The target was the bacterial FAD assembly factor SdhE.

Target sequence: MDRAEYERLRWRCIRRGLLELDLTLTKFLDQEFDKLTEPEVEAFKKLAELEDWDFLGLIVGGKELSDPHEAAVLAKLRKC

Starting antibody Fv, with the heavy chain (HC) and light chain (LC) each numbered sequentially: VH: QITLKESGPTLVKPTQTLTLTCTFSGFSLSTESYKDSWIRQPPGKALEWLASISSRDGKSYNPSLKSRLTVTKDTSKNQVVLTMTNMDPVDTATYYCARLKVDGKMYWGQGTLVTVSS VL: DIQMTQSPSSLSTSVGDRVTITCRASQDILLFFAWYQQKPGKAPKLLIYDATSLQSGVASRFSGSGSGTDFTFTISSLQPEDVATYFCQQIKGHTFTFGQGTKLEIK

The predicted pose of the binder on its target:
Amino acid sequence: MDRAEYERLRWRCIRRGLLELDLTLTKFLDQEFDKLTEPEVEAFKKLAELEDWDFLGLIVGGKELSDPHEAAVLAKLRKC
Amino acid sequence: QITLKESGPTLVKPTQTLTLTCTFSGFSLSTESYKDSWIRQPPGKALEWLASISSRDGKSYNPSLKSRLTVTKDTSKNQVVLTMTNMDPVDTATYYCARLKVDGKMYWGQGTLVTVSS
Amino acid sequence: DIQMTQSPSSLSTSVGDRVTITCRASQDILLFFAWYQQKPGKAPKLLIYDATSLQSGVASRFSGSGSGTDFTFTISSLQPEDVATYFCQQIKGHTFTFGQGTKLEIK
């Protein structure tokens, strides 16, 4: 992912306006994002396209997603 | 532990505007994220979502009814208000309010039947 | 704009039988999905949330499975008190969509 694409993604993630989600995503982007594989980056980008409510609901819920890359990203998000 | 109660007129004449109020009671902290919704059910028919308003004042409307609907809230009174203009006999239904919490659970009021007739 | 196709529209079966009801979403809704029971004159009662999670106080004979576009609701052994209409609901995004319902009756 080039620098400009990352900065746009980061800006969208940390300024969504839902405090619990903004804090979690900021921590994830700072601590975990650079460790993701390419499939996991694409999975994160897909999850980040969710509406704020839906995305927060996944993070605070306990259900696993069927896609293994999305499940791996979600597990990391839940730890943040 | 949250209870919801719908209130408003039970009989409305065609062309009139319906105003319904949902009153929330119980222990709900202002820091919780939620989405409050109005849903109706015509007799013998499926449930139809009308409008939602979130804890952060985001509003959403059923696209087929959007021009007739307004949803607002008054947090000092723990109330959410639905206004629906130009009522018609086909709008006769039980109207529910509901709260969706971020954990995926939805809590419903008991509903109020609104009849639209001359 | 997400359509929910629920089937069957009605079902008549015997006490003790296994009941299966399905819903299909017109697009991927992940686990943003719920099942409800509704008896005449009552508000819908939440049975299953997040597609598979049993609500507190709901009998263990009720279960849900599926994710994405295909969802299944099961009653493992039908009881007389289970006579009701059952609905699916999607809650992804800005809109909620309900299935048309399944009337469940006992022969």

All structures and outcomes here came from computation, not measurement.

## Design 1: HC D103G

HC D103G, in CDR-H3, was predicted to be beneficial. The aspartate had no stable contact, while the glycine lightly brushed target G57, V60 and G61. Removing a charge beside this nonpolar patch may have eased the loop's approach. This design became the parent.

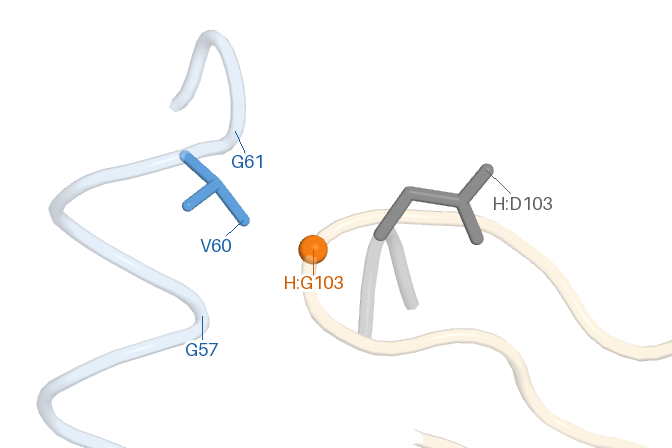
HC D103G near target G57, V60 and G61, with the old side chain in gray, the new in orange and target residues in blue. Dashes in these pictures mark polar contacts in a single prediction; the discussion ignores those that don't recur across predictions.

## Design 2: HC R56I

The CDR-H2 mutation HC R56I was predicted to be deleterious. Arginine had rested against target L18, whereas isoleucine only grazed target G17, perhaps for lack of reach. A new hydrogen bond from HC S33 to target E20 did not compensate, so the parent stayed.

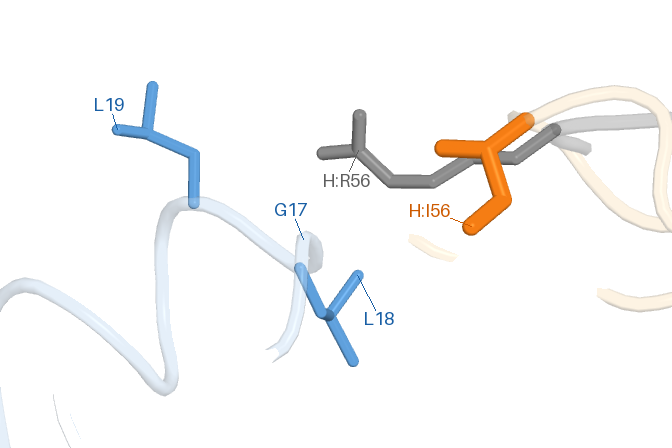
HC R56I beside target G17, L18 and L19.

## Design 3: LC G93L

For LC G93L, in CDR-L3, the prediction was strongly deleterious. The glycine backbone had hydrogen-bonded to target D54. The variant could not be placed reliably, which left the cause unclear, and it was dropped.

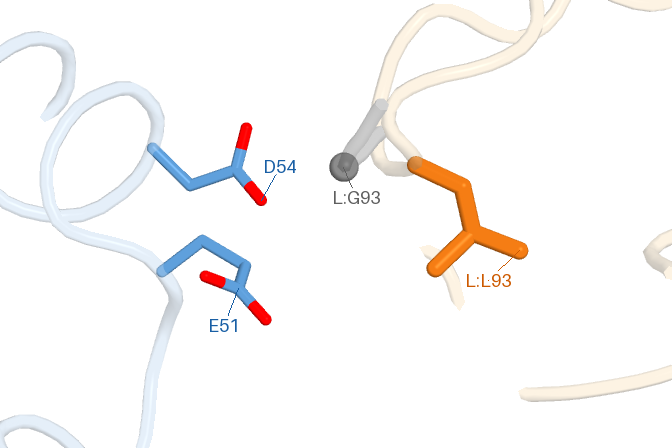
LC G93L laid onto the parent's pose, with target E51 and D54.

## Design 4: HC R56Q and LC D50S

Together, HC R56Q and LC D50S were predicted to be strongly deleterious. In the parent, HC R56 contacted target L18, and LC D50 in CDR-L2 formed a salt bridge with target K63. Losing that charge pair may have mattered, but no dependable pose emerged and neither mutation was tested alone. Both were discarded.

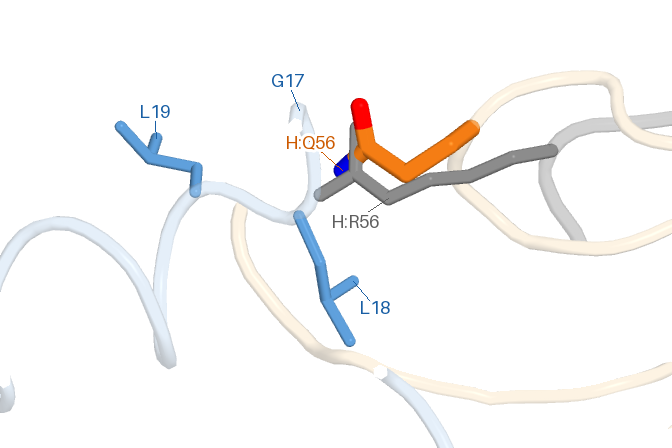
HC R56Q with target G17, L18 and L19.

## Design 5: LC F32R

LC F32R, in CDR-L1, was predicted to be deleterious and was not kept. Phenylalanine had lain against target D54 and L58. Arginine formed a salt bridge with that aspartate, but LC L30 lost its packing with target L50, LC D50 its salt bridge to target K63, and LC H94 its hydrogen bond to target E51. The ring probably helped seat the surrounding loops.

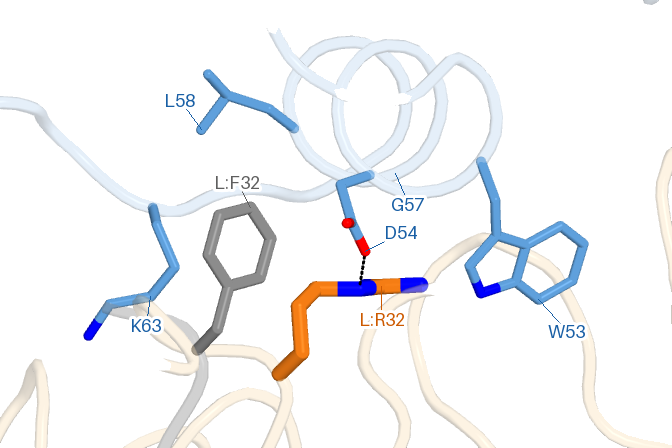
LC F32R among target W53, D54, G57, L58 and K63.

## Design 6: HC V102F and LC L31N

Combining HC V102F with LC L31N was predicted to be neutral. In CDR-H3, phenylalanine kept valine's contacts with target W53, L56 and V60 and added G57. In CDR-L1, asparagine traded packing against target K63 for a hydrogen bond to the target E64 backbone. LC F32 also switched from target L58 to L50, and HC R56 left target L18. Gains and losses may have cancelled, and the parent stood.

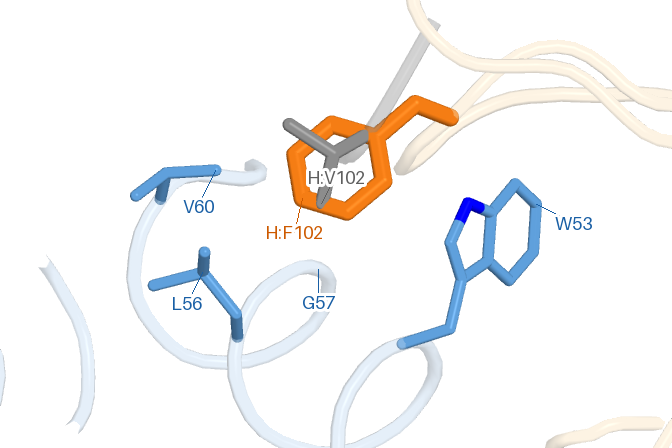
HC V102F with target W53, L56, G57 and V60.

## Design 7: HC L100F and LC F32S

The pair HC L100F and LC F32S was predicted to be strongly deleterious and was rejected. HC L100 in CDR-H3 had pressed on target W53, and LC F32 on target D54 and L58. Neither replacement held a stable contact. The pose shifted, forming new contacts elsewhere but losing LC packing against target L50 and K63. Either mutation could have been responsible.

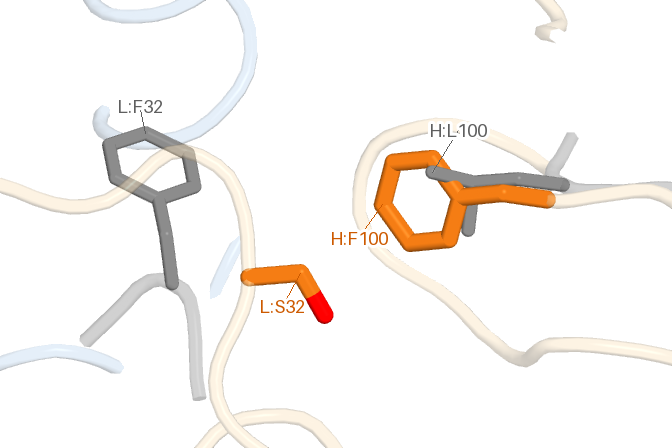
LC F32S and HC L100F, with the parent laid onto the new pose.

## Design 8: HC Y34V and LC G93Y

HC Y34V with LC G93Y gave a deleterious prediction, and neither was retained. Valine in CDR-H1 skimmed target W53, as tyrosine had. LC Y93 kept the backbone hydrogen bond to target D54 and added packing against E51, so that bond did not require glycine. HC V102 lost target V60, a possible cost that could not be assigned to one mutation.

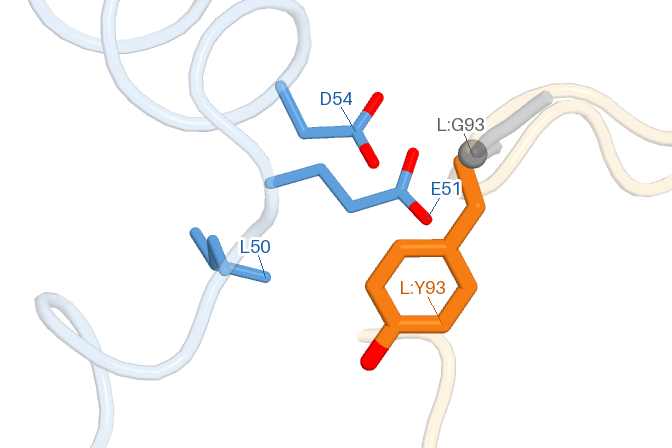
LC G93Y near target L50, E51 and D54.

## Design 9: HC S33W

In CDR-H1, HC S33W was predicted to be beneficial. Serine had scarcely reached target L18, W53 and L56, while tryptophan packed against all three and D52. Framework residue LC S67 also gained a hydrogen bond to target S66. Covering more nonpolar surface likely outweighed the lost contacts of HC R56 with target L18 and HC V102 with target V60. This became the new parent.

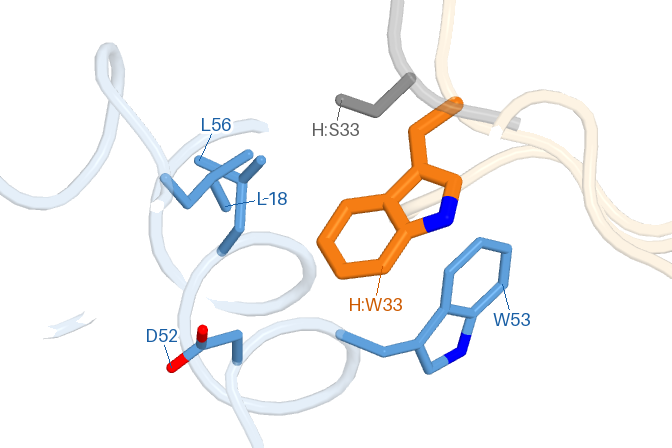
HC S33W with target L18, D52, W53 and L56.

## Design 10: LC D28Q

LC D28Q, in CDR-L1, was predicted to be strongly deleterious and was set aside. Aspartate had formed a salt bridge with target K46, which uncharged glutamine could not reproduce. Without a credible pose for the variant, that explanation remained tentative.

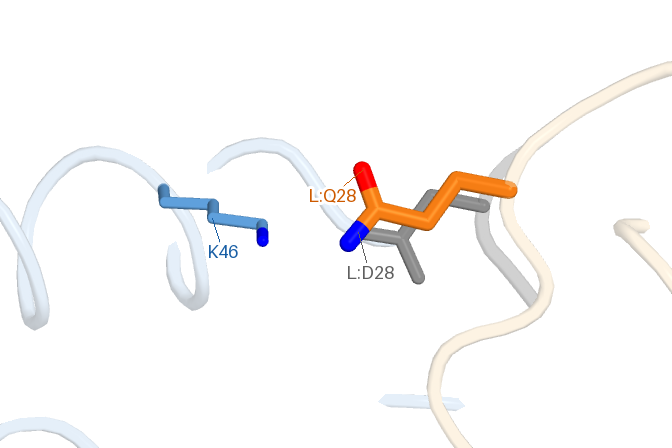
LC D28Q laid onto the parent's pose, beside target K46.

## Design 11: LC L30R

The prediction for LC L30R, in the same loop, was neutral. Leucine's packing against target L50 gave way to a salt bridge with target E70, while LC D28 lost its bridge to target K46. The new charge pair may have offset those losses. The parent was unchanged.

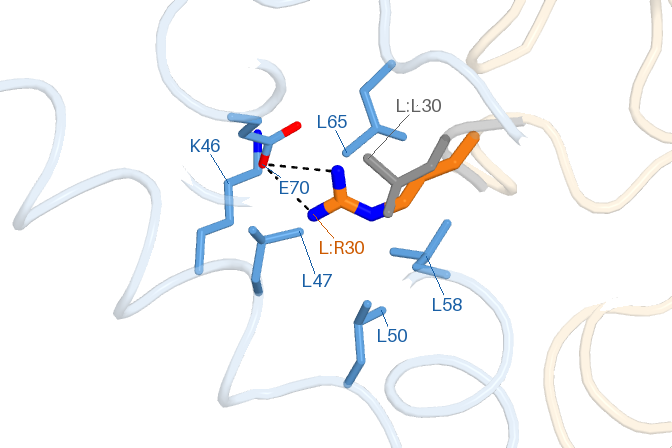
LC L30R among target K46, L47, L50, L58, L65 and E70.

## Design 12: HC Y34L

HC Y34L was predicted to be strongly deleterious, and tyrosine stayed. The variant had no reliable pose. Tyrosine's marginal contact with target W53 did not explain so large an effect, although the ring may have supported the shape of CDR-H1.

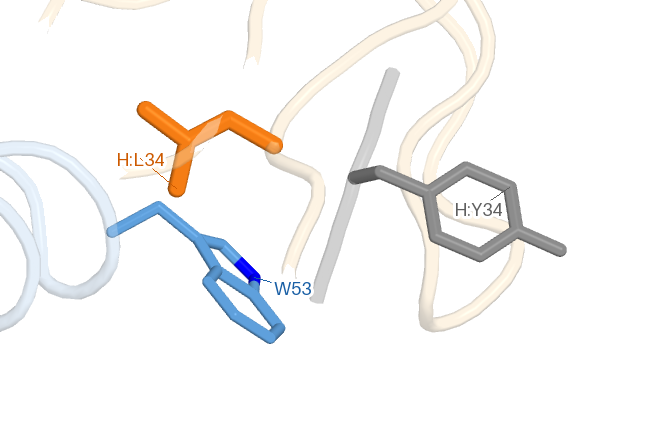
HC Y34L next to target W53.

## Design 13: HC W33M and HC V102M

Jointly, HC W33M and HC V102M were predicted to be beneficial. HC M33 kept only target L18 from tryptophan's contacts, while HC M102 extended valine's packing from target W53 and L56 to G57 and V60. LC L31 lost target E64, and LC F32 lost target K63. Two flexible side chains may have shared the nonpolar patch more comfortably, though neither could be credited alone. Both were carried forward.

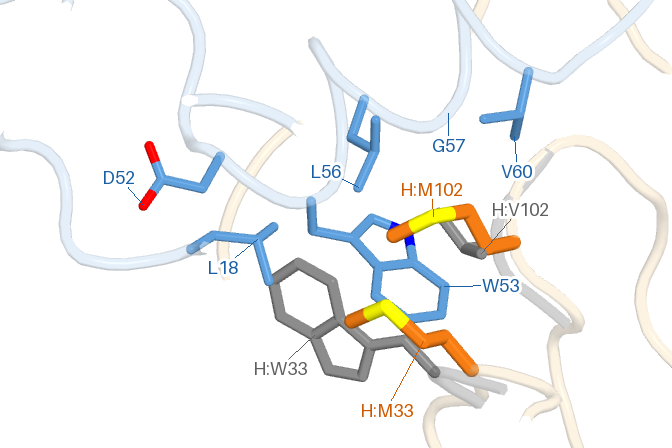
HC V102M and HC W33M with target L18, D52, W53, L56, G57 and V60.

## Design 14: HC K101T

HC K101T, in CDR-H3, was predicted to be deleterious and was not adopted. Lysine had only brushed target W53, and threonine made no lasting contact. HC M33 gained packing against target W53, and HC R56 a hydrogen bond to the target G17 backbone, so the contacts did not account for the result.

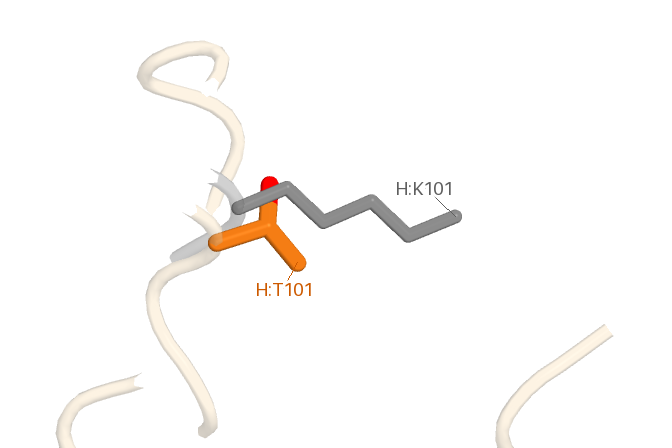
Close-up of HC K101T.

## Design 15: HC M33K

HC M33K was predicted to be neutral. Lysine exchanged methionine's contact with target L18 for a salt bridge to target E20 and packing against L56, apparently an even trade. Methionine was retained.

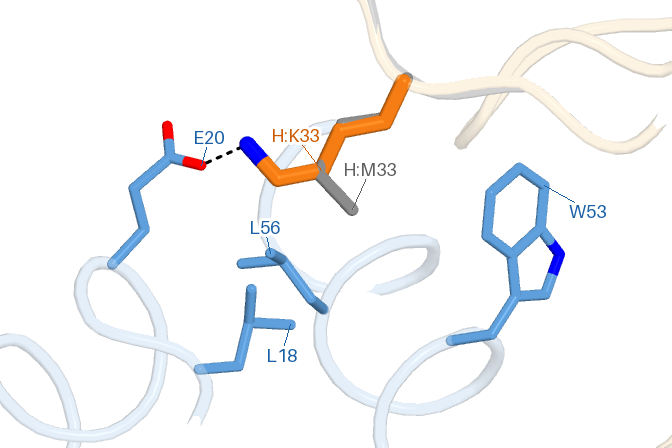
HC M33K with target L18, E20, W53 and L56.

## What the predictions favored

Design 13 was the best overall, carrying HC S33M, V102M and D103G relative to the start. Together these were predicted to be strongly beneficial, with moderate confidence in the modelled interface.

Final sequence: VH: QITLKESGPTLVKPTQTLTLTCTFSGFSLSTEMYKDSWIRQPPGKALEWLASISSRDGKSYNPSLKSRLTVTKDTSKNQVVLTMTNMDPVDTATYYCARLKMGGKMYWGQGTLVTVSS VL: DIQMTQSPSSLSTSVGDRVTITCRASQDILLFFAWYQQKPGKAPKLLIYDATSLQSGVASRFSGSGSGTDFTFTISSLQPEDVATYFCQQIKGHTFTFGQGTKLEIK

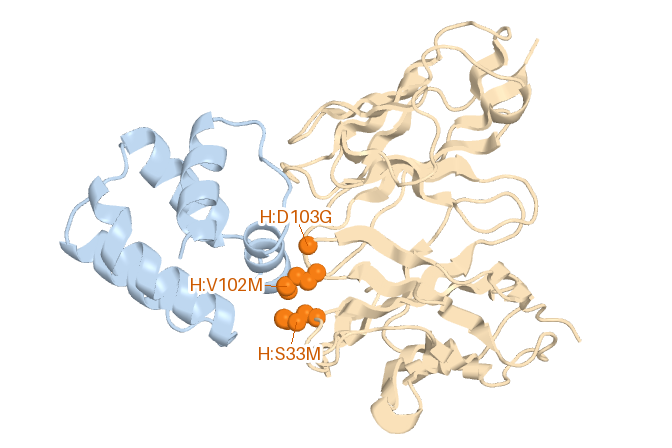
The final complex, with SdhE in pale blue, the Fv in pale orange and side chains that differ from the start as orange spheres.

On the HC, the predictions favored nonpolar coverage of SdhE. HC K35 and L100 lay against target W53, and HC M102 spanned the helical patch of target W53, L56, G57 and V60. HC position 33 suited a side chain long enough to reach target L18 or, as lysine, E20. Glycine was preferred to aspartate at HC 103.

On the LC, they favored hydrophobic side chains at positions 30 to 32 against target L50, L58 and L65, although arginine was tolerated at LC 30. Polar pairs completed the site: LC D28 with target K46, LC D50 and T52 with target K63, LC S67 with target S66, the LC G93 backbone with target D54, and LC H94 with target E51.

The predictions argued against replacing LC F32, neutralizing LC D28 or enlarging LC G93. They also disfavored the replacements tried at HC Y34, R56 and K101, even though none of these was a main contact in the final complex.